Engineer: The target is a prepilin-type cleavage/methylation domain-containing protein from an Oceanospirillaceae bacterium.

Target sequence: MVRAKVQGFSLLEVNMAMAILALGMGGIMTSYLAVGHRVQYGYQQQQAQLIIEQMVAVLPLYGEHIAWLQAQSSPTHKPQQCWRGQVCDQQQMLKTWWAYWAGYIAKYLPAGKCSLTCQGTCISGGRLQIQISWQGGALIPSNCESRHCLTIDWPL

Starting binder: NNSSSDAGLSLEERMENEHRRQTKEMYKQSMKDHKGFTAYFKKAGDKKKAKIVKATLERVKEQDKAV

The two are predicted to dock like this:
């Protein structure tokens, strides 16, 4: 140093540097948590999308039975035995599909739920509204009040 | 299997590996169930529903390979 003084840093300058470092380290930790939540949300969104696309492909094939399904109690989380040799009519098979979807959603999405609503009629000429919702995270904005959701509106 | 490969990984990498494992488990179960659905509709002679379920099975297989 050209000057013989001990002029390097003041106590204020050291305190300010430490404060800046602390804010930077806090920012780094928040970024790690945010990345983990975004990865988790990405997988959850992918899983929800897979299920809702299956619903849209299958439900219109059951026609008038959709109104009956809408009136039913929530089924079990597991598929019924229709594909394991039990003879099922159209309503039993539709309930089996719903149990399958609801079971996957509950297993792979935290507090996962699905719902079905018809607009107008549940047959040709109406519209089908399907929603899958699951527990929202603090770092990813919820789009259904306090929950994440995926909604589709499909013409019948 | 991710248990032996997680040692020494960052937190982010461990979270990614766990999410990948869960996603693969989901696809494996989905493939099993859709094989059952496909067989049911083929046995019942319902070609249209069997085709839709089989198409979903092929999508799940593709997604499983991508993970």
């Amino acid at each position: 140093m050209v000057r013989a003084k001990v002029q390097g840093f003041s106590l204020l300058e050291v305190n300010m540097a430490m404060a800046i470092l602390a804010l930077g380290m806090g920012g780094i930790m928040t970024s790690y948590l945010a990345v983990g939540h975004r990865v988790q949300y990405g997988y959850q969104q992918q899983q929800a999308q897979l299920i809702i696309e299956q619903m849209v492909a299958v439900l219109p094939l059951y026609g008038e039975h959709i109104a009956w399904l809408q009136a039913q109690s929530s089924p079990t989380h597991k598929p019924q035995q229709c594909w394991r040799g039990q003879v099922c009519d159209q309503q039993q098979m539709l309930k089996t599909w719903w149990a399958y979807w609801a079971g996957y959603i509950a297993k792979y999405l935290p507090a996962g739920k699905c719902s079905l609503t018809c607009q107008g009629t549940c047959i040709s000429g109406g519209r089908l509204q399907i929603q899958i919702s699951w527990q929202g995270g603090a770092l990813i904005p919820s789009n259904c009040e306090s929950r994440h959701c995926l909604t589709i509106d499909w013409p019948l | 299997n991710n248990s032996s490969s997680d040692a020494g990984l960052s937190l982010e990498e461990r979270m990614e590996n766990e999410h990948r494992r869960q996603t693969k488990e989901m696809y494996k179960q989905s493939m099993k169930d859709h094989k059952g659905f496909t067989a049911y509709f083929k046995k019942a002679g319902d070609k249209k529903k069997a085709k839709i379920v089989k198409a979903t099975l092929e999508r799940v297989k593709e997604q499983d390979k991508a993970v």

Analyst: All the structures and every shift in binding discussed here are computational predictions, unconfirmed by measurement.

Engineer: What does M26I do in the binder's first helix?

Analyst: The modelled interaction gets weaker. The swap trades a flexible side chain for a branched one less suited to helices, but neither version has a reliable placement on the target, so contacts cannot explain the drop. The starting design remains the parent.

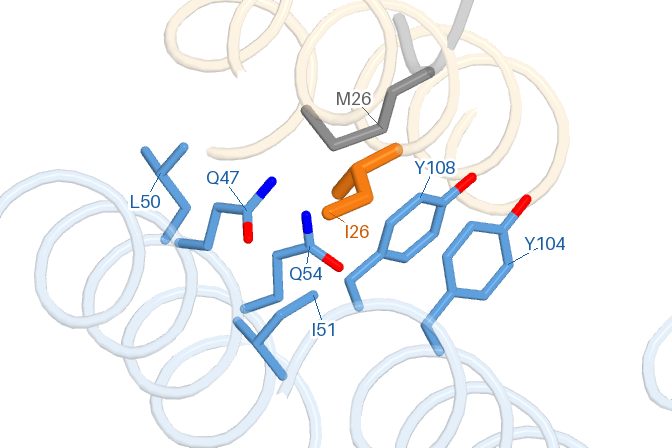
M26I near target Q47, L50 and I51, with the old side chain gray, the new one orange and target residues blue. Throughout, dashed lines are the polar contacts of just the one model drawn; a bond that most other predictions lack is treated as absent in the text.

Engineer: And S30Y, a turn further along?

Analyst: This design is expected to be a stronger binder, and it becomes the parent. With serine there was no dependable pose. Now the tyrosine lies against target L50, Q54 and Y104 and hydrogen-bonds to Q54. Its large ring and polar tip probably suit a patch that mixes greasy and polar groups.

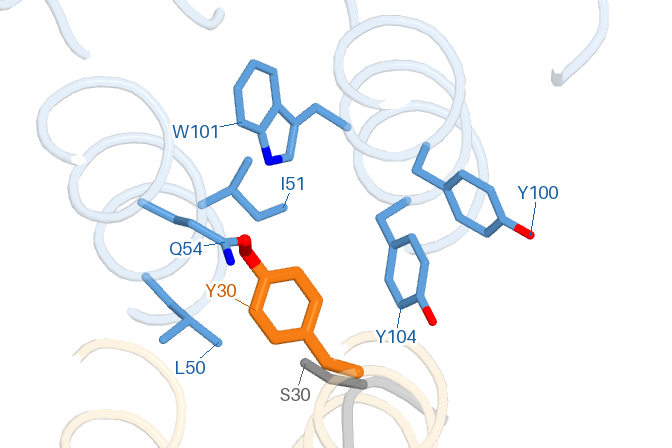
S30Y with target L50, Q54 and Y104.

Engineer: What about Y27L, also in the first helix?

Analyst: The modelled interaction is about the same, so the parent stays. The tyrosine hydrogen-bonded to target Q46 and rested on L50, which leucine only grazes. Binder T23 also leaves target Y43, and binder Y30 loses its bond to Q54. Those contacts appear dispensable here.

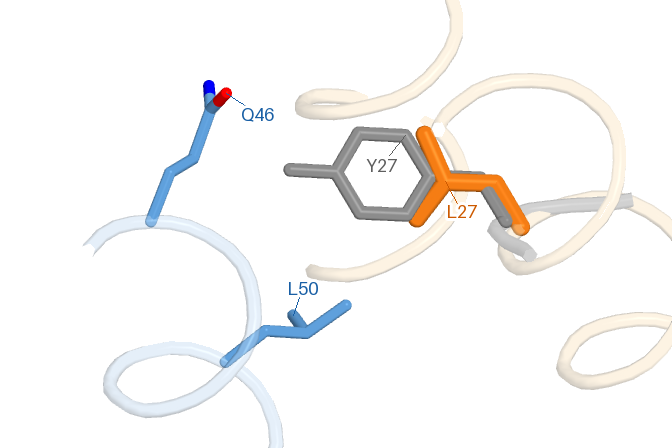
Y27L with target Q46 and L50.

Engineer: Suppose we pair Q22F in the first helix with V60I in the second.

Analyst: A much weaker binder is expected, and the pair is dropped. In the parent, binder Q22 skims target Y108 and binder V60 sits against L50. Both replacements add hydrophobic bulk, and the complex no longer settles into a credible arrangement. Either could be responsible.

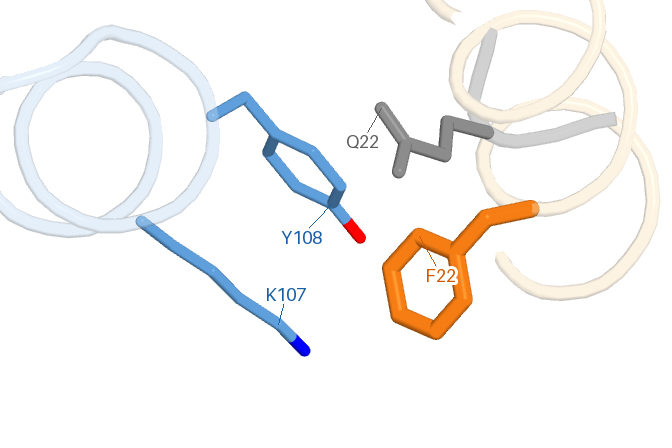
Q22F laid onto the parent's pose, with target K107 and Y108.

Engineer: How does H19L fare together with Y30E?

Analyst: The modelled interaction gets far weaker, so the parent stands. Binder H19 lay along target V39, Q40 and Y43, and binder Y30 covered L50, Q54 and Y104. With both rings gone, the pose is uncertain. A charged glutamate beside the target's leucine is plausibly costly, but the histidine swap may contribute too.

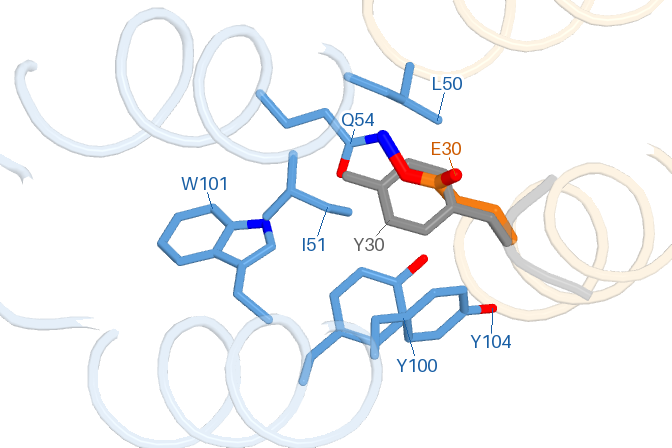
Y30E with target L50, Q54 and Y104.

Engineer: What if position 30 takes leucine, as Y30L with D33F?

Analyst: That design is expected to be a far weaker binder, with no trustworthy pose, and it is set aside. Binder D33 touched target Y100 and hydrogen-bonded to Y104, while binder Y30 bonded to Q54. Neither new side chain can hydrogen-bond, which may matter, although their effects cannot be separated.

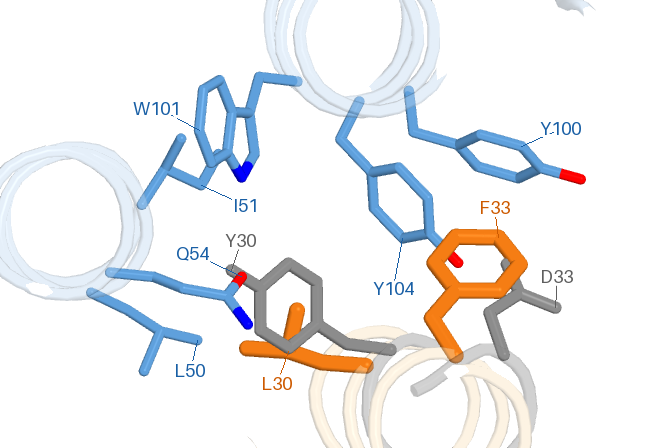
Y30L and D33F laid onto the parent's pose, with target Q54, Y100 and Y104.

Engineer: Now take Y27L combined with H34W.

Analyst: The modelled interaction gets stronger, and both swaps enter the new parent. Binder H34 hydrogen-bonded to target Q54 and touched W97. Tryptophan spreads across Q54, V58 and W97 and hydrogen-bonds to Y100. Binder L27 rests on target L50 without the old bond to Q46. Binder D33 gains a bond to target Y100 and binder Q63 reaches L50, while binder T23, M26 and Q29 give up contacts.

Engineer: Can either swap take the credit?

Analyst: Y27L alone made no appreciable difference on the same parent, which points to H34W. The broader ring probably fills this hydrophobic patch better while still offering a hydrogen-bond donor.

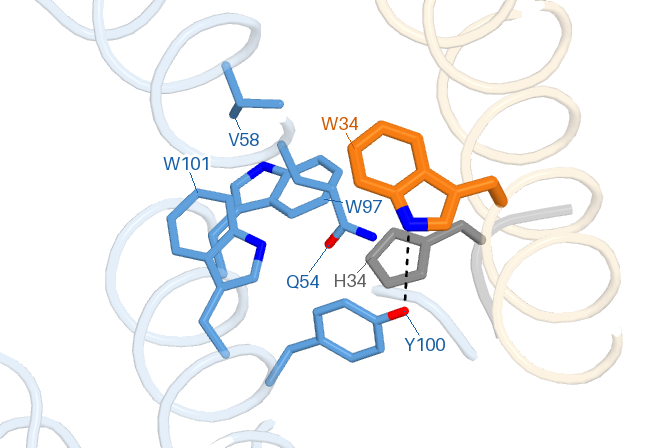
H34W with target Q54, V58, W97 and Y100.

Engineer: What happens with E16P and W34L?

Analyst: Expect a much weaker binder, so neither is kept. Binder E16 leaned on target V39, and binder W34 spanned Q54, V58 and W97. The variant cannot be placed reliably. Proline tends to disrupt a helix, and leucine offers less surface and no bond to target Y100, so both are suspects.

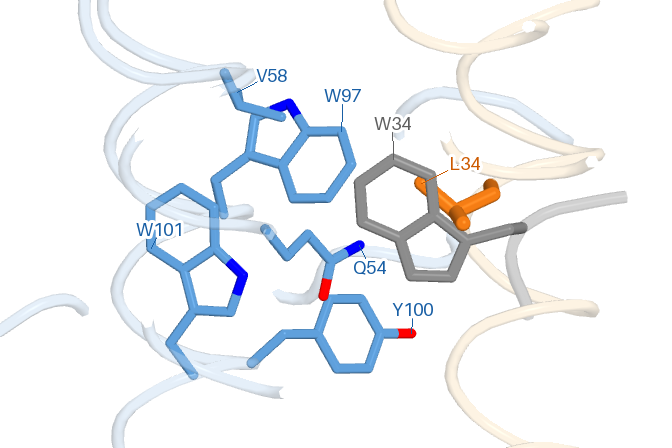
W34L with target V58, W97 and Y100.

Engineer: And L11V with Y40I, toward opposite ends of the first helix?

Analyst: Here the modelled interaction gets much weaker, leaving the parent in place. Binder L11 met target Y32. Binder Y40 nestled against target C82, W83 and M93 and hydrogen-bonded to the backbone of C88. The shorter, branched replacements may fall short of those partners, but without a clear pose that is only an inference about the pair.

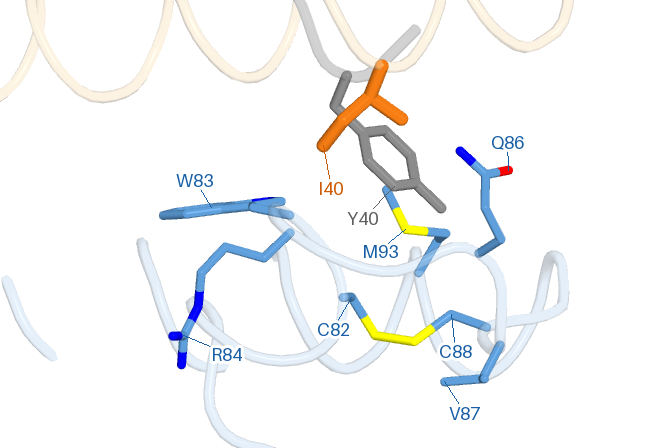
Y40I with target C82, W83, C88 and M93.

Engineer: How about T23Y in the first helix and K49H in the second?

Analyst: The modelled interaction is essentially unchanged, and the parent is retained. Threonine only brushed target Y43 and Q46, whereas tyrosine lies against both and Q47. Histidine keeps the lysine's contact with target L61 and Y62, hydrogen-bonding to Y62 instead of Q90. Binder E16 and R20 pick up target Y43, but E16 leaves V39 and binder Q63 leaves L50. Gains and losses may simply cancel.

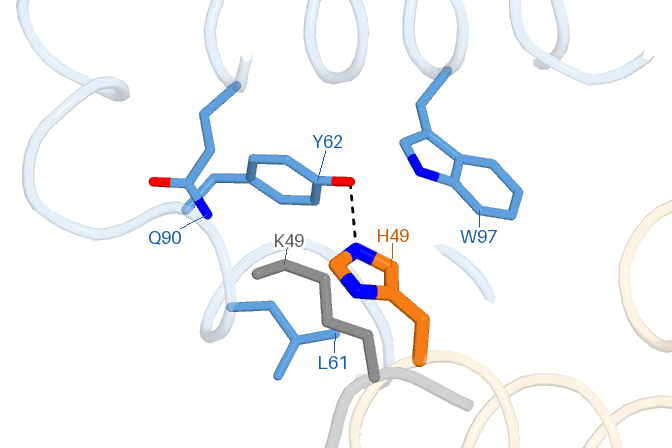
K49H with target L61, Y62 and Q90.

Engineer: What comes of Q29F alongside W34L?

Analyst: It is expected to be a far weaker binder and is discarded. Binder Q29 had only a glancing contact with target Y104, while binder W34 was well engaged around V58 and W97. The pose becomes doubtful, as in the earlier design containing W34L. That suggests the tryptophan matters, though each time another swap came with it.

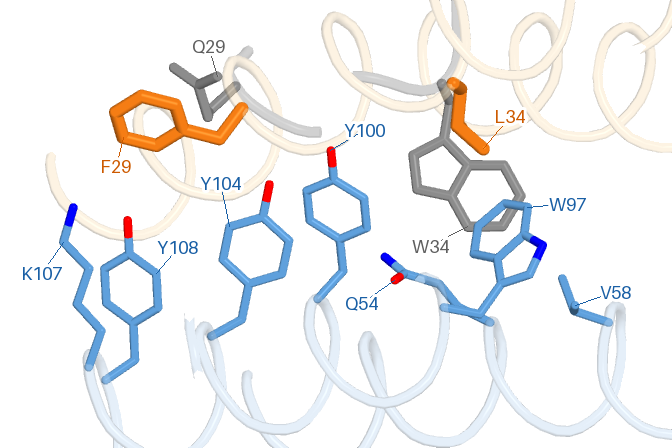
W34L and Q29F with target V58, W97, Y100 and Y104.

Engineer: What does K49Y do by itself?

Analyst: The modelled interaction gets far weaker, so lysine stays. It lay across target L61 and Y62 and hydrogen-bonded to Q90, whereas the tyrosine design finds no convincing placement. Histidine was tolerated alongside T23Y, so a ring as such is probably acceptable. Tyrosine's may be too large for the space.

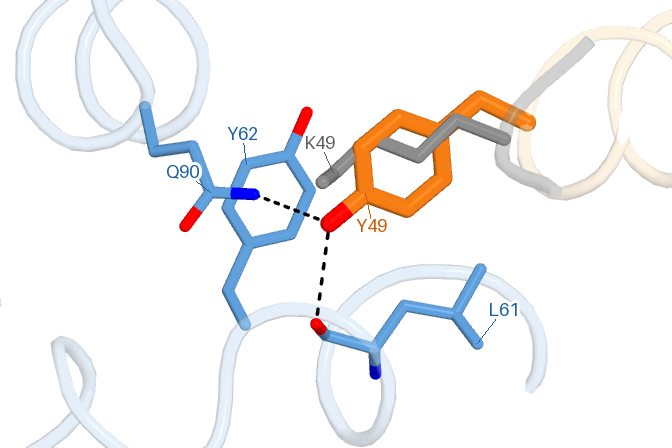
K49Y with target L61, Y62 and Q90.

Engineer: And H19Q on its own?

Analyst: The expectation is a weaker binder, and histidine is kept. Glutamine still touches target V39 and Y43 and adds Q40, so the contacts do not account for the loss. Perhaps a flat ring sits better against the target's tyrosine than a flexible amide does.

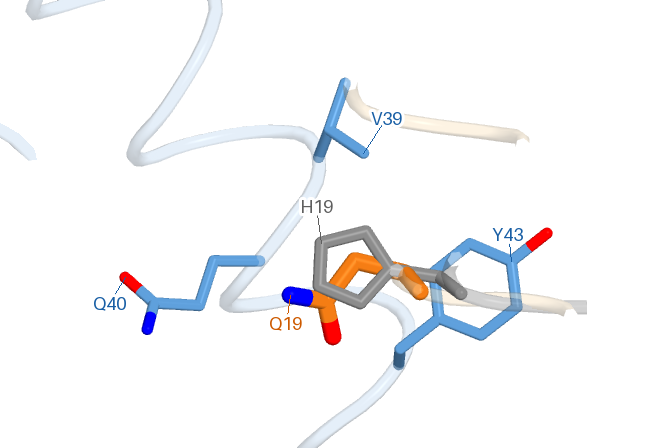
H19Q with target V39, Q40 and Y43.

Engineer: Where do R20K and M26F lead, both in the first helix?

Analyst: To a much weaker modelled interaction, so the parent holds. Neither residue at binder position 20 engages the target consistently. Phenylalanine keeps methionine's contacts with target Q47, L50 and Y108 and adds Y104. Binder Q29, Y30 and F37 gain contacts too, although binder D33 loses its bond to target Y100. So large a drop is not evident from these changes, a reminder that more contact need not mean a better fit.

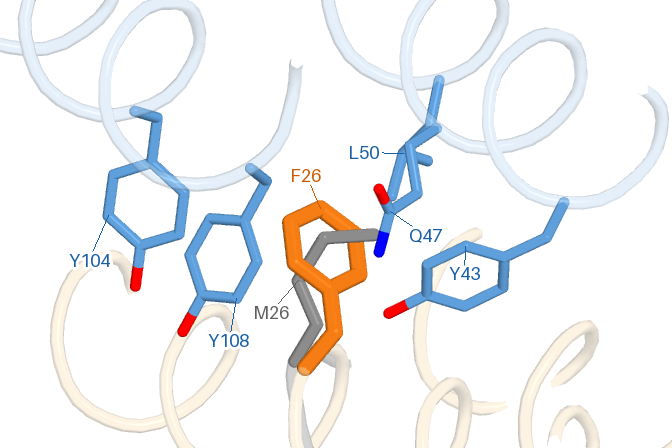
M26F with target Q47, L50, Y104 and Y108.

Engineer: What about D33Y with K49E?

Analyst: This pair is expected to make a much weaker binder and is not adopted. Binder D33 hydrogen-bonded to target Y100 and Y104, and binder K49 to Q90. One swap replaces a compact acceptor with a bulky ring, and the other reverses a charge beside target L61 and Y62. Either might explain why the pose is no longer well defined.

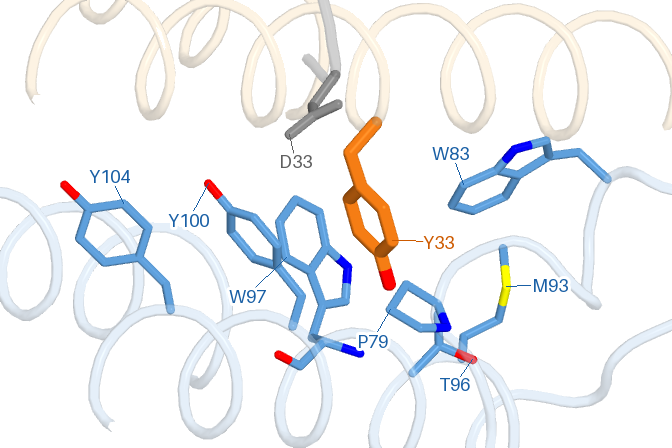
D33Y with target W97, Y100 and Y104.

Engineer: How do K48R and R59L fare in the second helix?

Analyst: The modelled interaction gets weaker, and the parent is unchanged. Like the lysine, arginine just brushes target L61. Binder R59 had no lasting partner, and its replacement grazes target E53, while binder Y30 gains contact with Y100. These small shifts give no clear cause, though removing a positive charge near a glutamate could play a part.

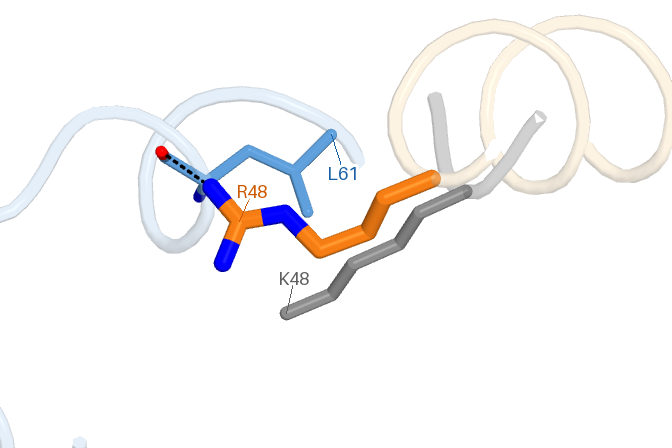
K48R with target L61.

Engineer: What do Q22F and V60I do on the current parent?

Analyst: The design is expected to be a far stronger binder, and it becomes the parent. Neither old residue held a consistent contact here. Binder F22 now lies against target Y43 and Y108, binder I60 lightly touches Q54, and binder M15 gains V39. An aromatic ring against those tyrosines is the more plausible source of the gain, but no design separates the swaps.

Engineer: Why the opposite result from this pair earlier?

Analyst: The backgrounds differ only by Y27L and H34W. Those may anchor or shift the binder so that the added bulk fits. A swap's predicted effect can depend heavily on the rest of the design.

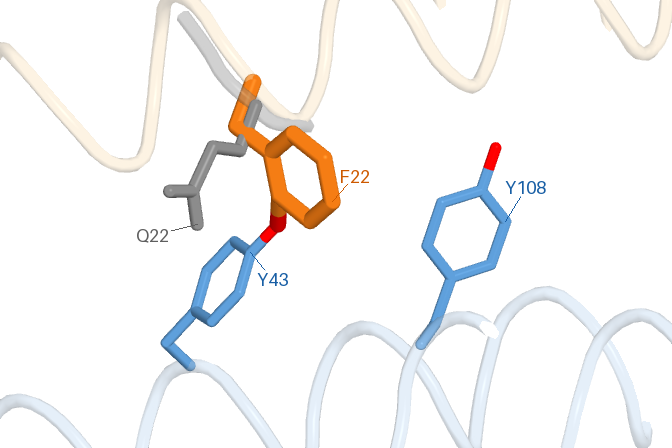
Q22F with target Y43 and Y108.

Engineer: And M31Q, in the first helix?

Analyst: The modelled interaction stays about level, so the parent is kept. Neither methionine nor glutamine maintains contact with the target, which probably explains why a more polar side chain matters so little there.

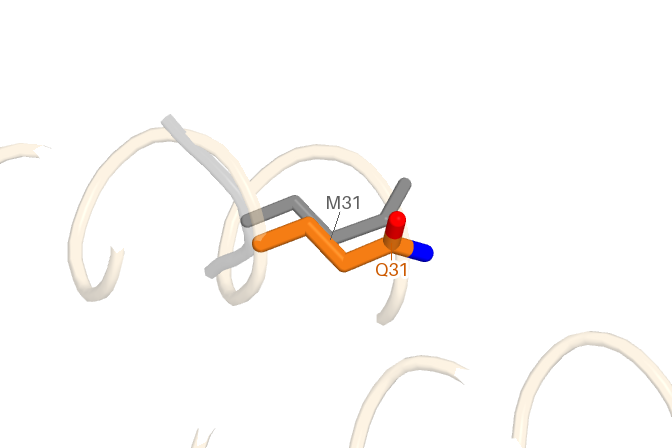
M31Q, with no target residue close enough to be drawn.

Engineer: Which design comes out best overall?

Analyst: The one carrying Q22F, Y27L, S30Y, H34W and V60I. It is expected to be a far stronger binder than the start, and its interface is predicted with confidence.

Its sequence is: NNSSSDAGLSLEERMENEHRRFTKEMLKQYMKDWKGFTAYFKKAGDKKKAKIVKATLERIKEQDKAV

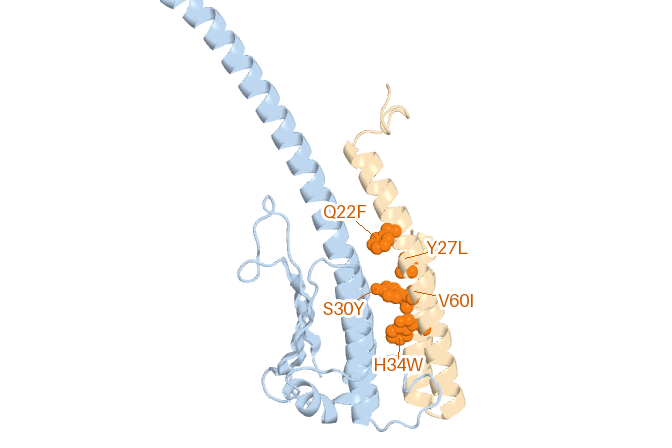
The whole final complex, with the target pale blue, the binder pale orange and side chains that differ from the start as orange spheres.

Engineer: So what does this target want from a binder?

Analyst: The predictions favor a long helix presenting hydrophobic and aromatic side chains to the target's aromatic-rich surface. The best support is for tyrosine at binder position 30, against target Y104, and tryptophan at 34, against Q54, V58 and W97 with a hydrogen bond to Y100. Phenylalanine at 22, against target Y43 and Y108, is favored together with I60 once L27 and W34 are present.

Around that core, they favor keeping binder H19 by target Q40 and Y43, a flexible M26 by Q47 and Y108, and a compact D33 bonding to Y100 and Y104. Binder L11 and M15 cover the target's Y32 to V39 stretch, while binder F37, Y40 and F41 cover the patch formed by W83, M93 and W97. On the second helix, K49 lies across target L61 and Y62 and bonds to Q90. Binder positions 27 and 31 appear more forgiving.

The single swaps to avoid are M26I, H19Q and especially K49Y. With less certainty, since the evidence comes from pairs, the predictions also disfavor removing the rings at binder positions 30, 34 and 40, putting large rings at 26 or 33, and placing proline in the first helix.